# Interface edits in a nanobody against glutathione S-transferase

Target, glutathione S-transferase from Actinomycetes: MLFHIAEAADWQRAREAGDYRMSTRGRTLADEGFIHASRRDQVLGVAEAFYADAGPLLLLHIDPARLAAPVRDDEVAPGVVFPHIYGPLNLDAVTAVTPLLRAADGAFLLPDELR

Starting nanobody (VHH), numbered sequentially along the chain: EVQLLESGGGEVQPGGSLRLSCAASGFTLSTYDMSWYRQAPGKQREWVSIIFPDGDTFYAESVKGRFTISRDNAKNTLYLQMSSLRAEDTAVYYCARRTPLPLFPYYSYVDYWGQGTLVTVKP

A model of the two together, with the target as the first chain:
Amino acid sequence: MLFHIAEAADWQRAREAGDYRMSTRGRTLADEGFIHASRRDQVLGVAEAFYADAGPLLLLHIDPARLAAPVRDDEVAPGVVFPHIYGPLNLDAVTAVTPLLRAADGAFLLPDELR
Amino acid sequence: EVQLLESGGGEVQPGGSLRLSCAASGFTLSTYDMSWYRQAPGKQREWVSIIFPDGDTFYAESVKGRFTISRDNAKNTLYLQMSSLRAEDTAVYYCARRTPLPLFPYYSYVDYWGQGTLVTVKP
């Protein structure tokens, strides 16, 4: 299972357009050449590093077996590997969409299903 | 001193073909992620294709099936074979070397760009 942190407005536009084409916050597939994704244990680190001051966020749950585009595990630093999707995210690969919420102390929380 | 020098651009009719070259010096091309980007007039630069050291290749959806990235390691040269060219392919094409260790691990980062070569697809 792969995960992607999406701004709620971008997800809404993707449902209207028929695919999702945002990479990281404010960067597109055309800008980067890939859509950034996370493994389960990477989600909170990405949220804290890049989305702390963002508006409403969603966690897209992605079944890699349903992806039309290839996935490559890219080493972005020694021993630090992230999955990158080299093409548009087809919506039928998204098996769940859950709010990415904060606890009372302000820390991001994984959805209950992933704890 | 790292240098990237593109060549092979020019004017071509719709449906035509061109082969772009990027001669690299100051580093071993085959050990880096190498990419082509393009910038059409009035638009932001956009990614076109990438080749990885292990030989994997990926393409932007708009060019898949029409463009082929390759390299010749003995000549330290990157290529882009373009076919079935369309007016929308008119742009300056740039060769780029991507850093394996970006400052921000969620972004691709180009550490060296070529000067660019113009491709014009005429009506």
């Amino acid at each position: 299972m792969l995960f992607h942190i999406a701004e709620a407005a971008d997800w809404q536009r993707a449902r209207e357009a028929g695919d999702y084409r945002m990479s990281t916050r404010g960067r597109t597939l055309a800008d980067e050449g890939f859509i950034h994704a996370s493994r389960r244990d990477q989600v909170l680190g990405v949220a804290e590093a890049f989305y702390a001051d963002a508006g409403p966020l969603l966690l897209l749950h992605i079944d890699p077996a349903r992806l039309a585009a290839p996935v490559r595990d890219d080493e972005v630093a020694p021993g630090v590997v992230f999955p990158h999707i080299y093409g548009p995210l087809n919506l039928d690969a998204v098996t769940a969409v859950t709010p990415l919420l904060r606890a009372a102390d302000g820390a991001f929380l994984l959805p209950d299903e992933l704890r | 001193e790292v240098q990237l020098l593109e060549s092979g651009g020019g004017e071509v009719q719709p449906g035509g073909s061109l082969r772009l070259s990027c001669a690299a010096s100051g580093f071993t091309l085959s050990t880096y992620d190498m990419s082509w980007y393009r910038q059409a007039p009035g638009k932001q630069r956009e990614w076109v294709s990438i080749i990885f050291p292990d030989g994997d290749t990926f393409y932007a959806e708009s060019v898949k099936g029409r463009f082929t990235i390759s390299r010749d390691n003995a000549k330290n040269t990157l290529y882009l074979q373009m076919s079935s060219l369309r007016a929308e392919d008119t742009a300056v094409y740039y060769c780029a070397r991507r850093t394996p260790l970006p400052l921000f691990p969620y972004y691709s980062y180009v550490d060296y760009w070529g000067q660019g070569t113009l491709v014009t697809v005429k009506p």

All structures and changes in binding described here were predicted, not measured.

## CDR2 and accompanying loop positions

In round 1, the F52W edit, engineered into the starting design, greatly loosened predicted binding. Binder Phe52, in CDR2, had rested against target Arg72 and Tyr86, whereas the variant could not be placed reliably. The larger indole may not have fitted beside these side chains.

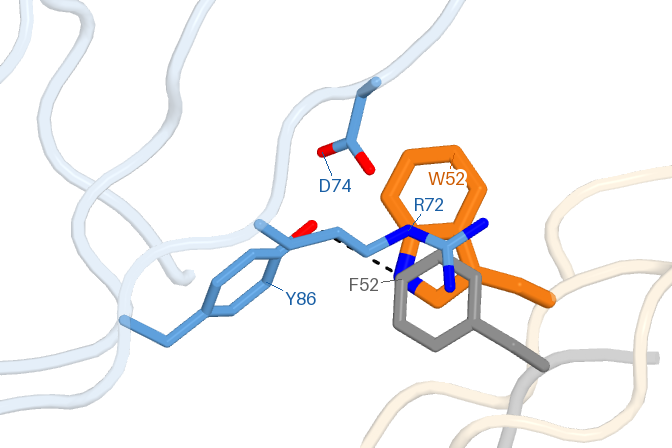
F52W beside target Arg72, Asp74 and Tyr86, with the old side chain in gray, the new one in orange and target residues in blue. Only one of the repeated predictions is pictured each time, with dashes for its possible hydrogen bonds; the text goes by what most predictions agree on, which may be fewer bonds.

When T31S, D56G, R98L and L103D were introduced in round 2, binding was predicted to weaken sharply. Binder Asp56 had formed a salt bridge with target Arg72, and binder Arg98, in CDR3, had grazed target Glu32, Phe34 and Tyr86. The other edited positions had no consistent contact. Losing the salt bridge plausibly contributed, but no dependable complex emerged to confirm this.

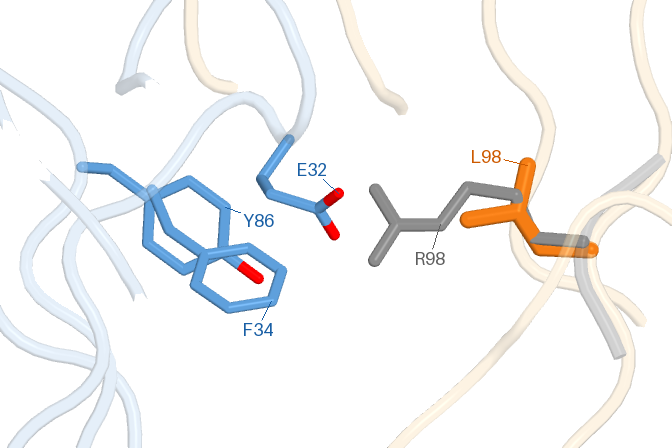
R98L, overlaid on the earlier pose, near target Glu32, Phe34 and Tyr86.

The D54E edit of round 3 reduced predicted affinity. Both aspartate and glutamate at this CDR2 position formed a salt bridge with target Arg72, so the contacts did not explain the loss. The longer, more flexible side chain may have been costlier to hold in place.

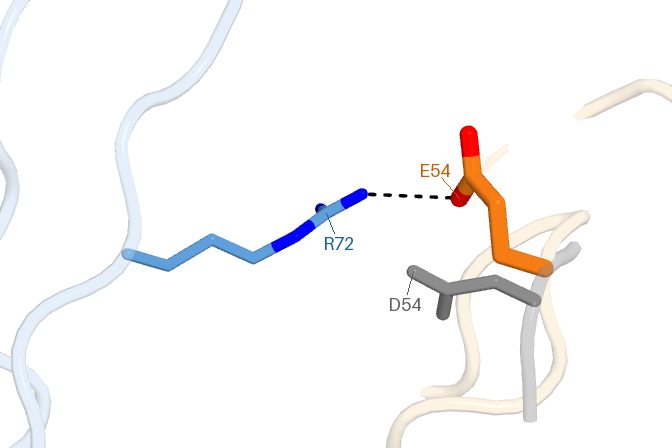
D54E beside target Arg72.

Engineered together in round 4, D54S, F58P and L101I greatly loosened modelled binding and left the binding mode unresolved. The CDR2 edits removed a charge paired with target Arg72 and a ring lying against target Pro70, Arg72 and Tyr86. Binder Leu101, in CDR3, had touched target Ala77 and Pro78. Either CDR2 loss could have mattered, as could backbone strain from proline.

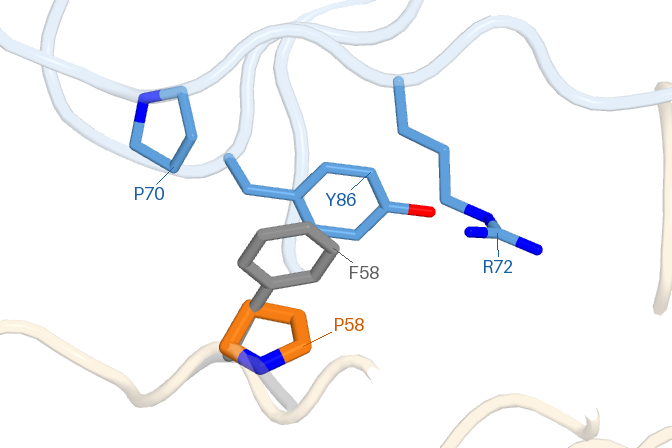
F58P, overlaid on the earlier pose, near target Pro70, Arg72 and Tyr86.

With T31S, F52P, L103A and V110I introduced in round 5, binding was expected to be much weaker, and no reliable placement was found. Among the edited residues, only Phe52 had steadily engaged the target, which made the loss of its ring the likeliest, though unproven, cause.

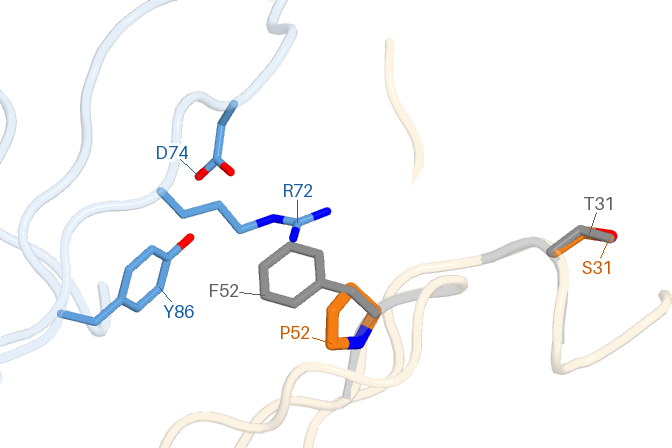
F52P and T31S, overlaid on the earlier pose, with target Arg72, Asp74 and Tyr86.

## The CDR3 loop and its CDR2 partners

The Y106F edit of round 6 enhanced predicted affinity, and this variant replaced the starting design as the running best. Binder Tyr106 had sat among target Thr24, His36, Val46, Phe50 and Phe82. Phenylalanine kept these neighbours and now made a hydrogen bond from its backbone to target Thr24. In this loop arrangement, a ring without a hydroxyl may have settled more easily into the largely nonpolar pocket.

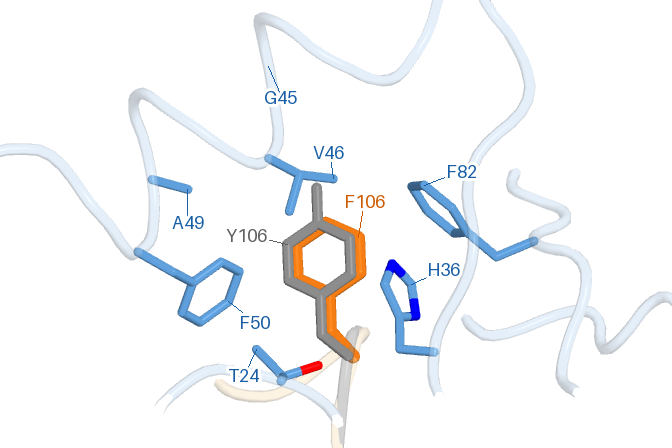
Y106F among target Thr24, His36, Val46, Phe50 and Phe82.

Engineered into the running best in round 7, F58Y, F104D and S108N tightened predicted binding and were carried forward. Binder Tyr58 retained the ring contacts with target Pro70, Arg72 and Tyr86, and binder Asp104 reached target Phe50 from a previously unengaged position. Binder Asn108 kept serine's contacts with target Glu32 and Phe34 and added a hydrogen bond to the Glu32 backbone. The nanobody's framework Trp47 also came against that glutamate. No single edit could be credited.

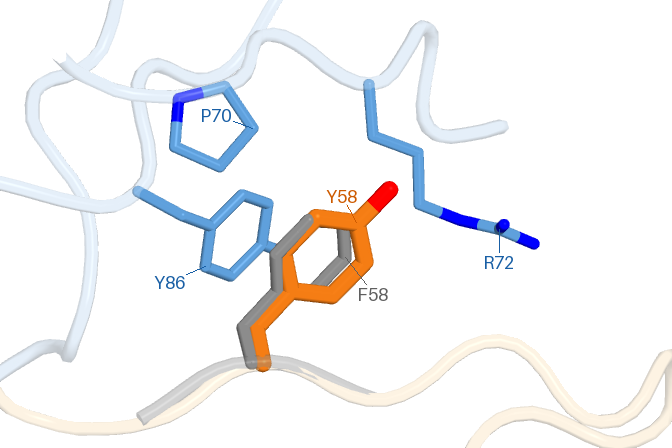
F58Y beside target Pro70, Arg72 and Tyr86.

When D56G, Y58F, R98I and F106Y were introduced in round 8, computed binding weakened greatly and the complex became uncertain. The aromatic edits restored starting residues, while the others removed a salt bridge to target Arg72 and replaced binder Arg98, then without a steady contact. Positions 56 and 98 had also changed in round 2, suggesting that at least one was important.

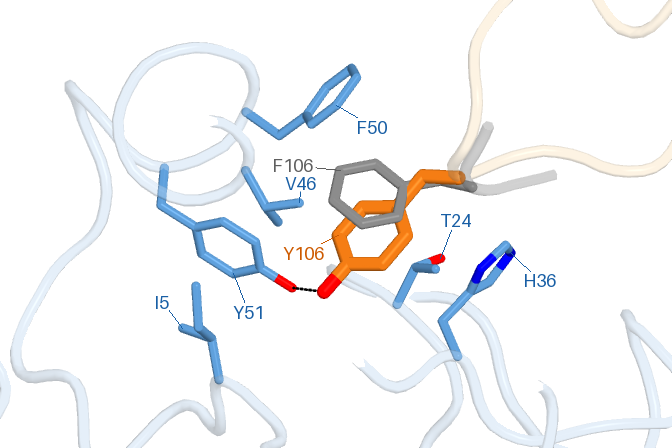
F106Y among target Thr24, His36, Val46, Phe50 and Tyr51.

The D54E, R98V and P102L edits of round 9 sharply reduced predicted affinity, leaving no trustworthy pose. D54E had already been unfavorable alone. Binder Pro102 had lain against target Val76 and may have stiffened CDR3, while any cost of replacing Arg98 was not evident from its contacts.

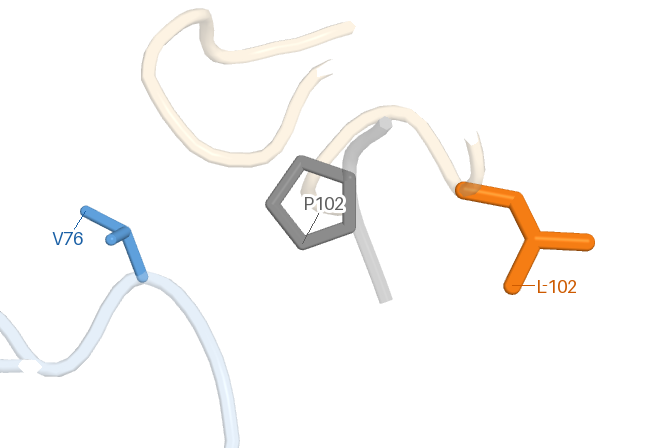
P102L beside target Val76.

Built into the running best in round 10, P105V, F106Y, Y107H and N108K tightened modelled binding, and all were retained. Binder Tyr106 gave up the contacts of Phe106 with target Thr24 and His36, hydrogen-bonded to the backbone of target Gly45, and nestled against Gly45, Val46, Ala49, Phe50 and Phe82. Binder His107 hydrogen-bonded to target Thr24 and exchanged contact with Arg27 for Phe50. Binder position 108 moved from target Glu32 and Phe34 to Val76, with a hydrogen bond to the Glu75 backbone.

In return, binder Val105 only brushed the target, lacking proline's backbone hydrogen bond to target His36, and binder Pro102 and Asp104 lost their packing. The loop appeared to have resettled as a unit, which could explain why a hydroxyl dispensable in round 6 now found a partner.

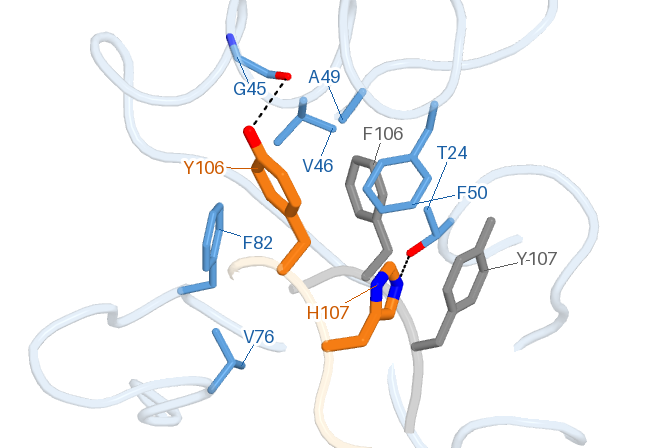
F106Y and Y107H, with the old binder overlaid on the new pose, near target Thr24, Gly45, Val46, Ala49, Phe50 and Phe82.

Once D54Q, Y58D, V105F and K108V were introduced in round 11, binding was predicted to weaken greatly, with no credible complex. The edits removed an acid and a ring from around target Arg72, enlarged a marginal CDR3 residue, and replaced the lysine bonded to target Glu75. Their effects could not be separated.

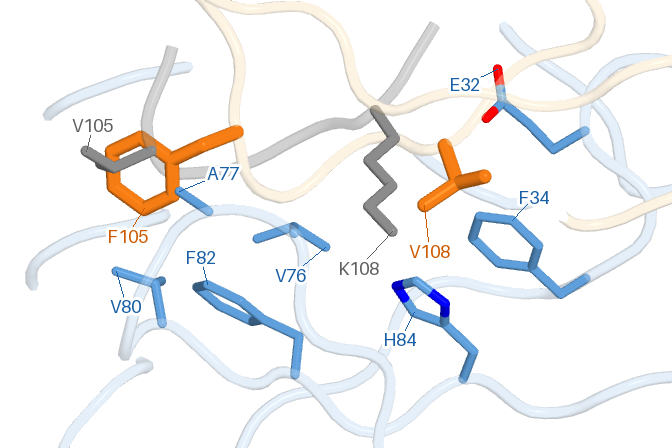
K108V and V105F near target Glu32, Phe34, Val76, Val80 and Phe82.

The Y58T, P102V and K108S edits of round 12 greatly reduced computed affinity and prevented a reliable placement. Binder Pro102 no longer had a consistent contact, so the more apparent losses were the ring against target Pro70, Arg72 and Tyr86 and the lysine beside target Glu75 and Val76.

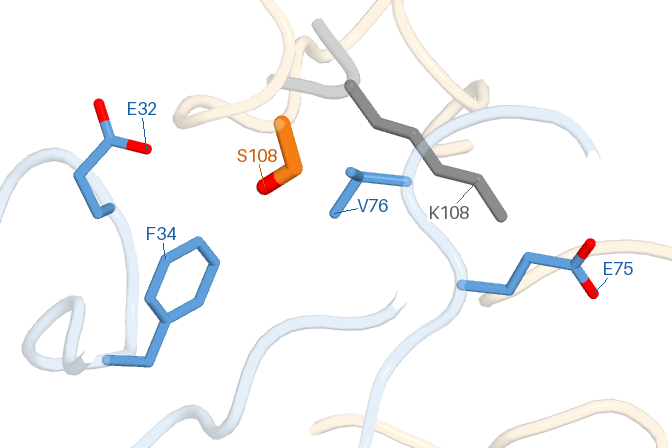
K108S near target Glu32, Phe34, Glu75 and Val76.

## The target's Phe50 pocket and Arg72–Tyr86 patch

Engineered into the running best in round 13, Y106V loosened predicted binding. Valine still met target Phe50 and Phe82 but lost the hydrogen bond and the packing at Gly45, Val46 and Ala49. Although binder Asp104 regained target Phe50, the short, branched side chain probably left the pocket underfilled.

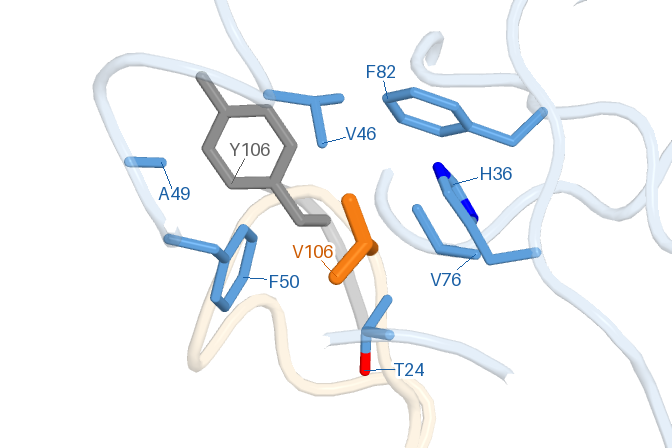
Y106V among target Val46, Ala49, Phe50 and Phe82.

When R98M was introduced in round 14, modelled binding became far weaker. In the running best, binder Arg98 now formed a salt bridge with target Asp74, whereas methionine made no lasting contact. Binder Phe52 also lost target Asp74, binder Trp47 lost target Glu32, and binder Lys108 lost its hydrogen bond, although CDR3 gained some packing elsewhere. Because methionine preserves much of arginine's length, the charged tip seemed to be what mattered.

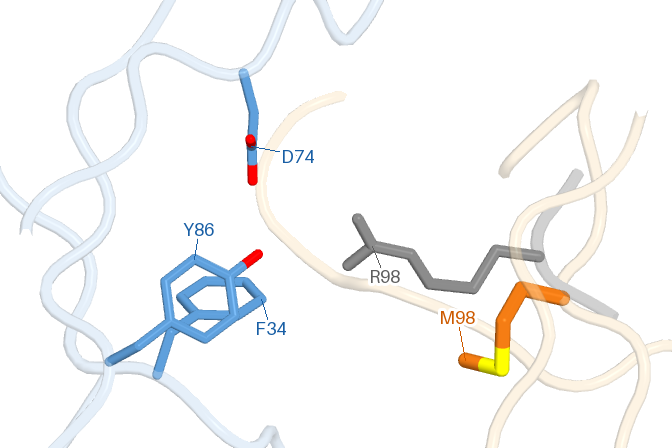
R98M near target Phe34, Asp74 and Tyr86.

The Y58Q edit of round 15 greatly reduced predicted affinity. Glutamine kept target Tyr86 but lost Pro70 and Arg72, and binder Phe52 parted from target Asp74. A flexible amide apparently could not replace the flat surface offered by phenylalanine or tyrosine.

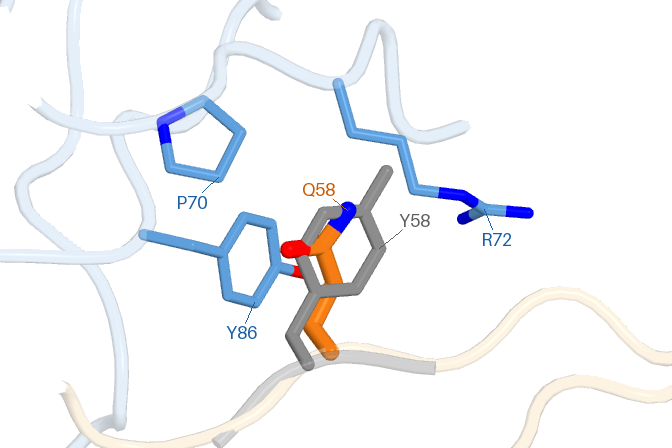
Y58Q beside target Pro70, Arg72 and Tyr86.

Placed in the running best in round 16, F52N sharply loosened computed binding. Binder Phe52 had covered target Arg72, Asp74 and Tyr86, and with asparagine no convincing complex formed. Together with F52W, this suggested a site suited to the size and nonpolar face of a phenyl ring.

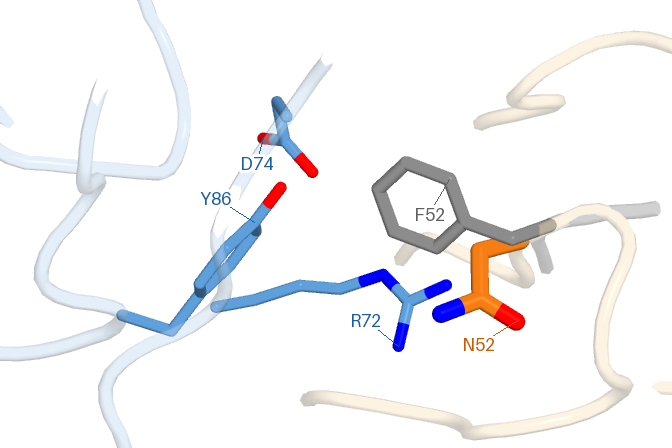
F52N beside target Arg72, Asp74 and Tyr86.

With F52H, D104L and V105F introduced in round 17, binding was predicted to weaken greatly. Binder His52 stayed against target Arg72 and hydrogen-bonded to Tyr86 but lost Asp74. Binder Leu104, like aspartate, only skimmed target Phe50, while binder Phe105 packed against it and binder Tyr106 lost target Ala49. New hydrogen bonds from binder Tyr37 and Arg98 to the backbone of target Asp31 and Glu32, respectively, did not compensate, nor did the return of binder Pro102 to target Val76. Earlier rounds cast suspicion on F52H, but it was not tested alone.

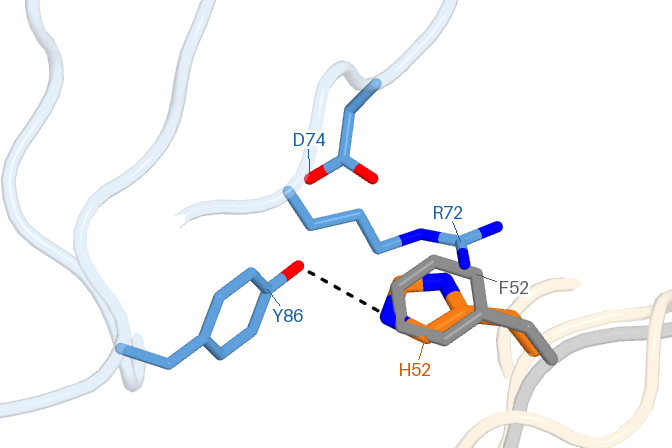
F52H beside target Arg72, Asp74 and Tyr86.

The Y106L edit of round 18 reduced predicted affinity. Leucine contacted target Thr24, His36, Val46, Phe50 and Phe82, and its backbone hydrogen-bonded to His84, but it lost Gly45 and Ala49. Binder His107 shifted from target Phe50 to Glu32 and Phe34. As with valine, an aliphatic side chain seemed a poorer match than a ring for this phenylalanine-lined pocket.

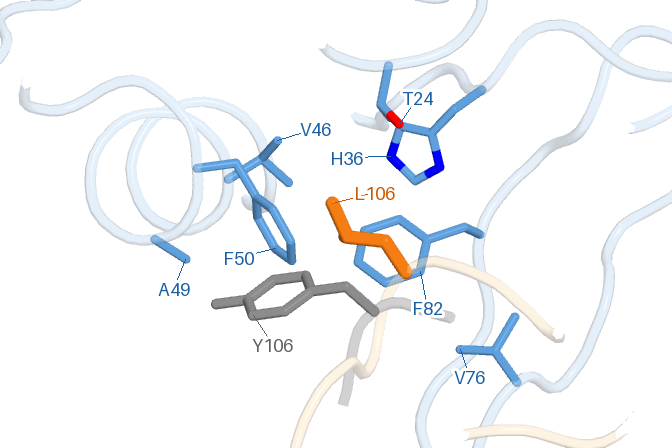
Y106L among target Thr24, His36, Val46, Phe50 and Phe82.

## The complete interface

The overall best design came from round 10 and carried F58Y, F104D, P105V, Y107H and S108K relative to the start, with position 106 restored to tyrosine. Its predicted binding was far better than that of the starting design, and its interface was modelled with moderate confidence.

Final design: EVQLLESGGGEVQPGGSLRLSCAASGFTLSTYDMSWYRQAPGKQREWVSIIFPDGDTYYAESVKGRFTISRDNAKNTLYLQMSSLRAEDTAVYYCARRTPLPLDVYHKYVDYWGQGTLVTVKP

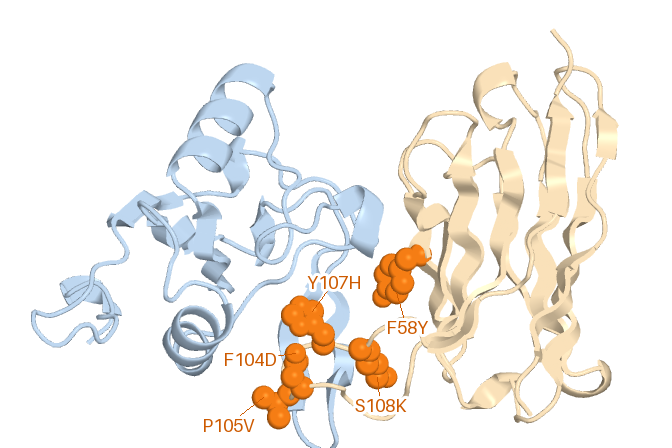
The final complex, with the target in pale blue, the binder in pale orange and side chains differing from the start as orange spheres.

The predictions favored a binder that surrounded target Arg72 with acids and rings. In CDR2, this meant phenylalanine at 52, tyrosine or phenylalanine at 58, aspartate rather than glutamate at 54, and probably aspartate at 56, which was never edited alone. Binder Arg98 supplied the complementary charge for target Asp74. The nanobody's framework Trp47 and Glu61 engaged target Ala30 and Arg21, respectively, but were not varied.

In CDR3, the predictions favored an aromatic residue at 106 for the pocket around target Val46, Phe50 and Phe82, with phenylalanine preferred in the starting loop. Tyrosine served alongside binder Val105, His107 and Lys108, a set supported only as a group, which hydrogen-bonded to target Thr24 and the backbones of Gly45 and Glu75. The changes to avoid were resizing binder Phe52 or making it polar, removing the rings at 58 or 106, and replacing Arg98 with a nonpolar residue, even where new contacts appeared elsewhere.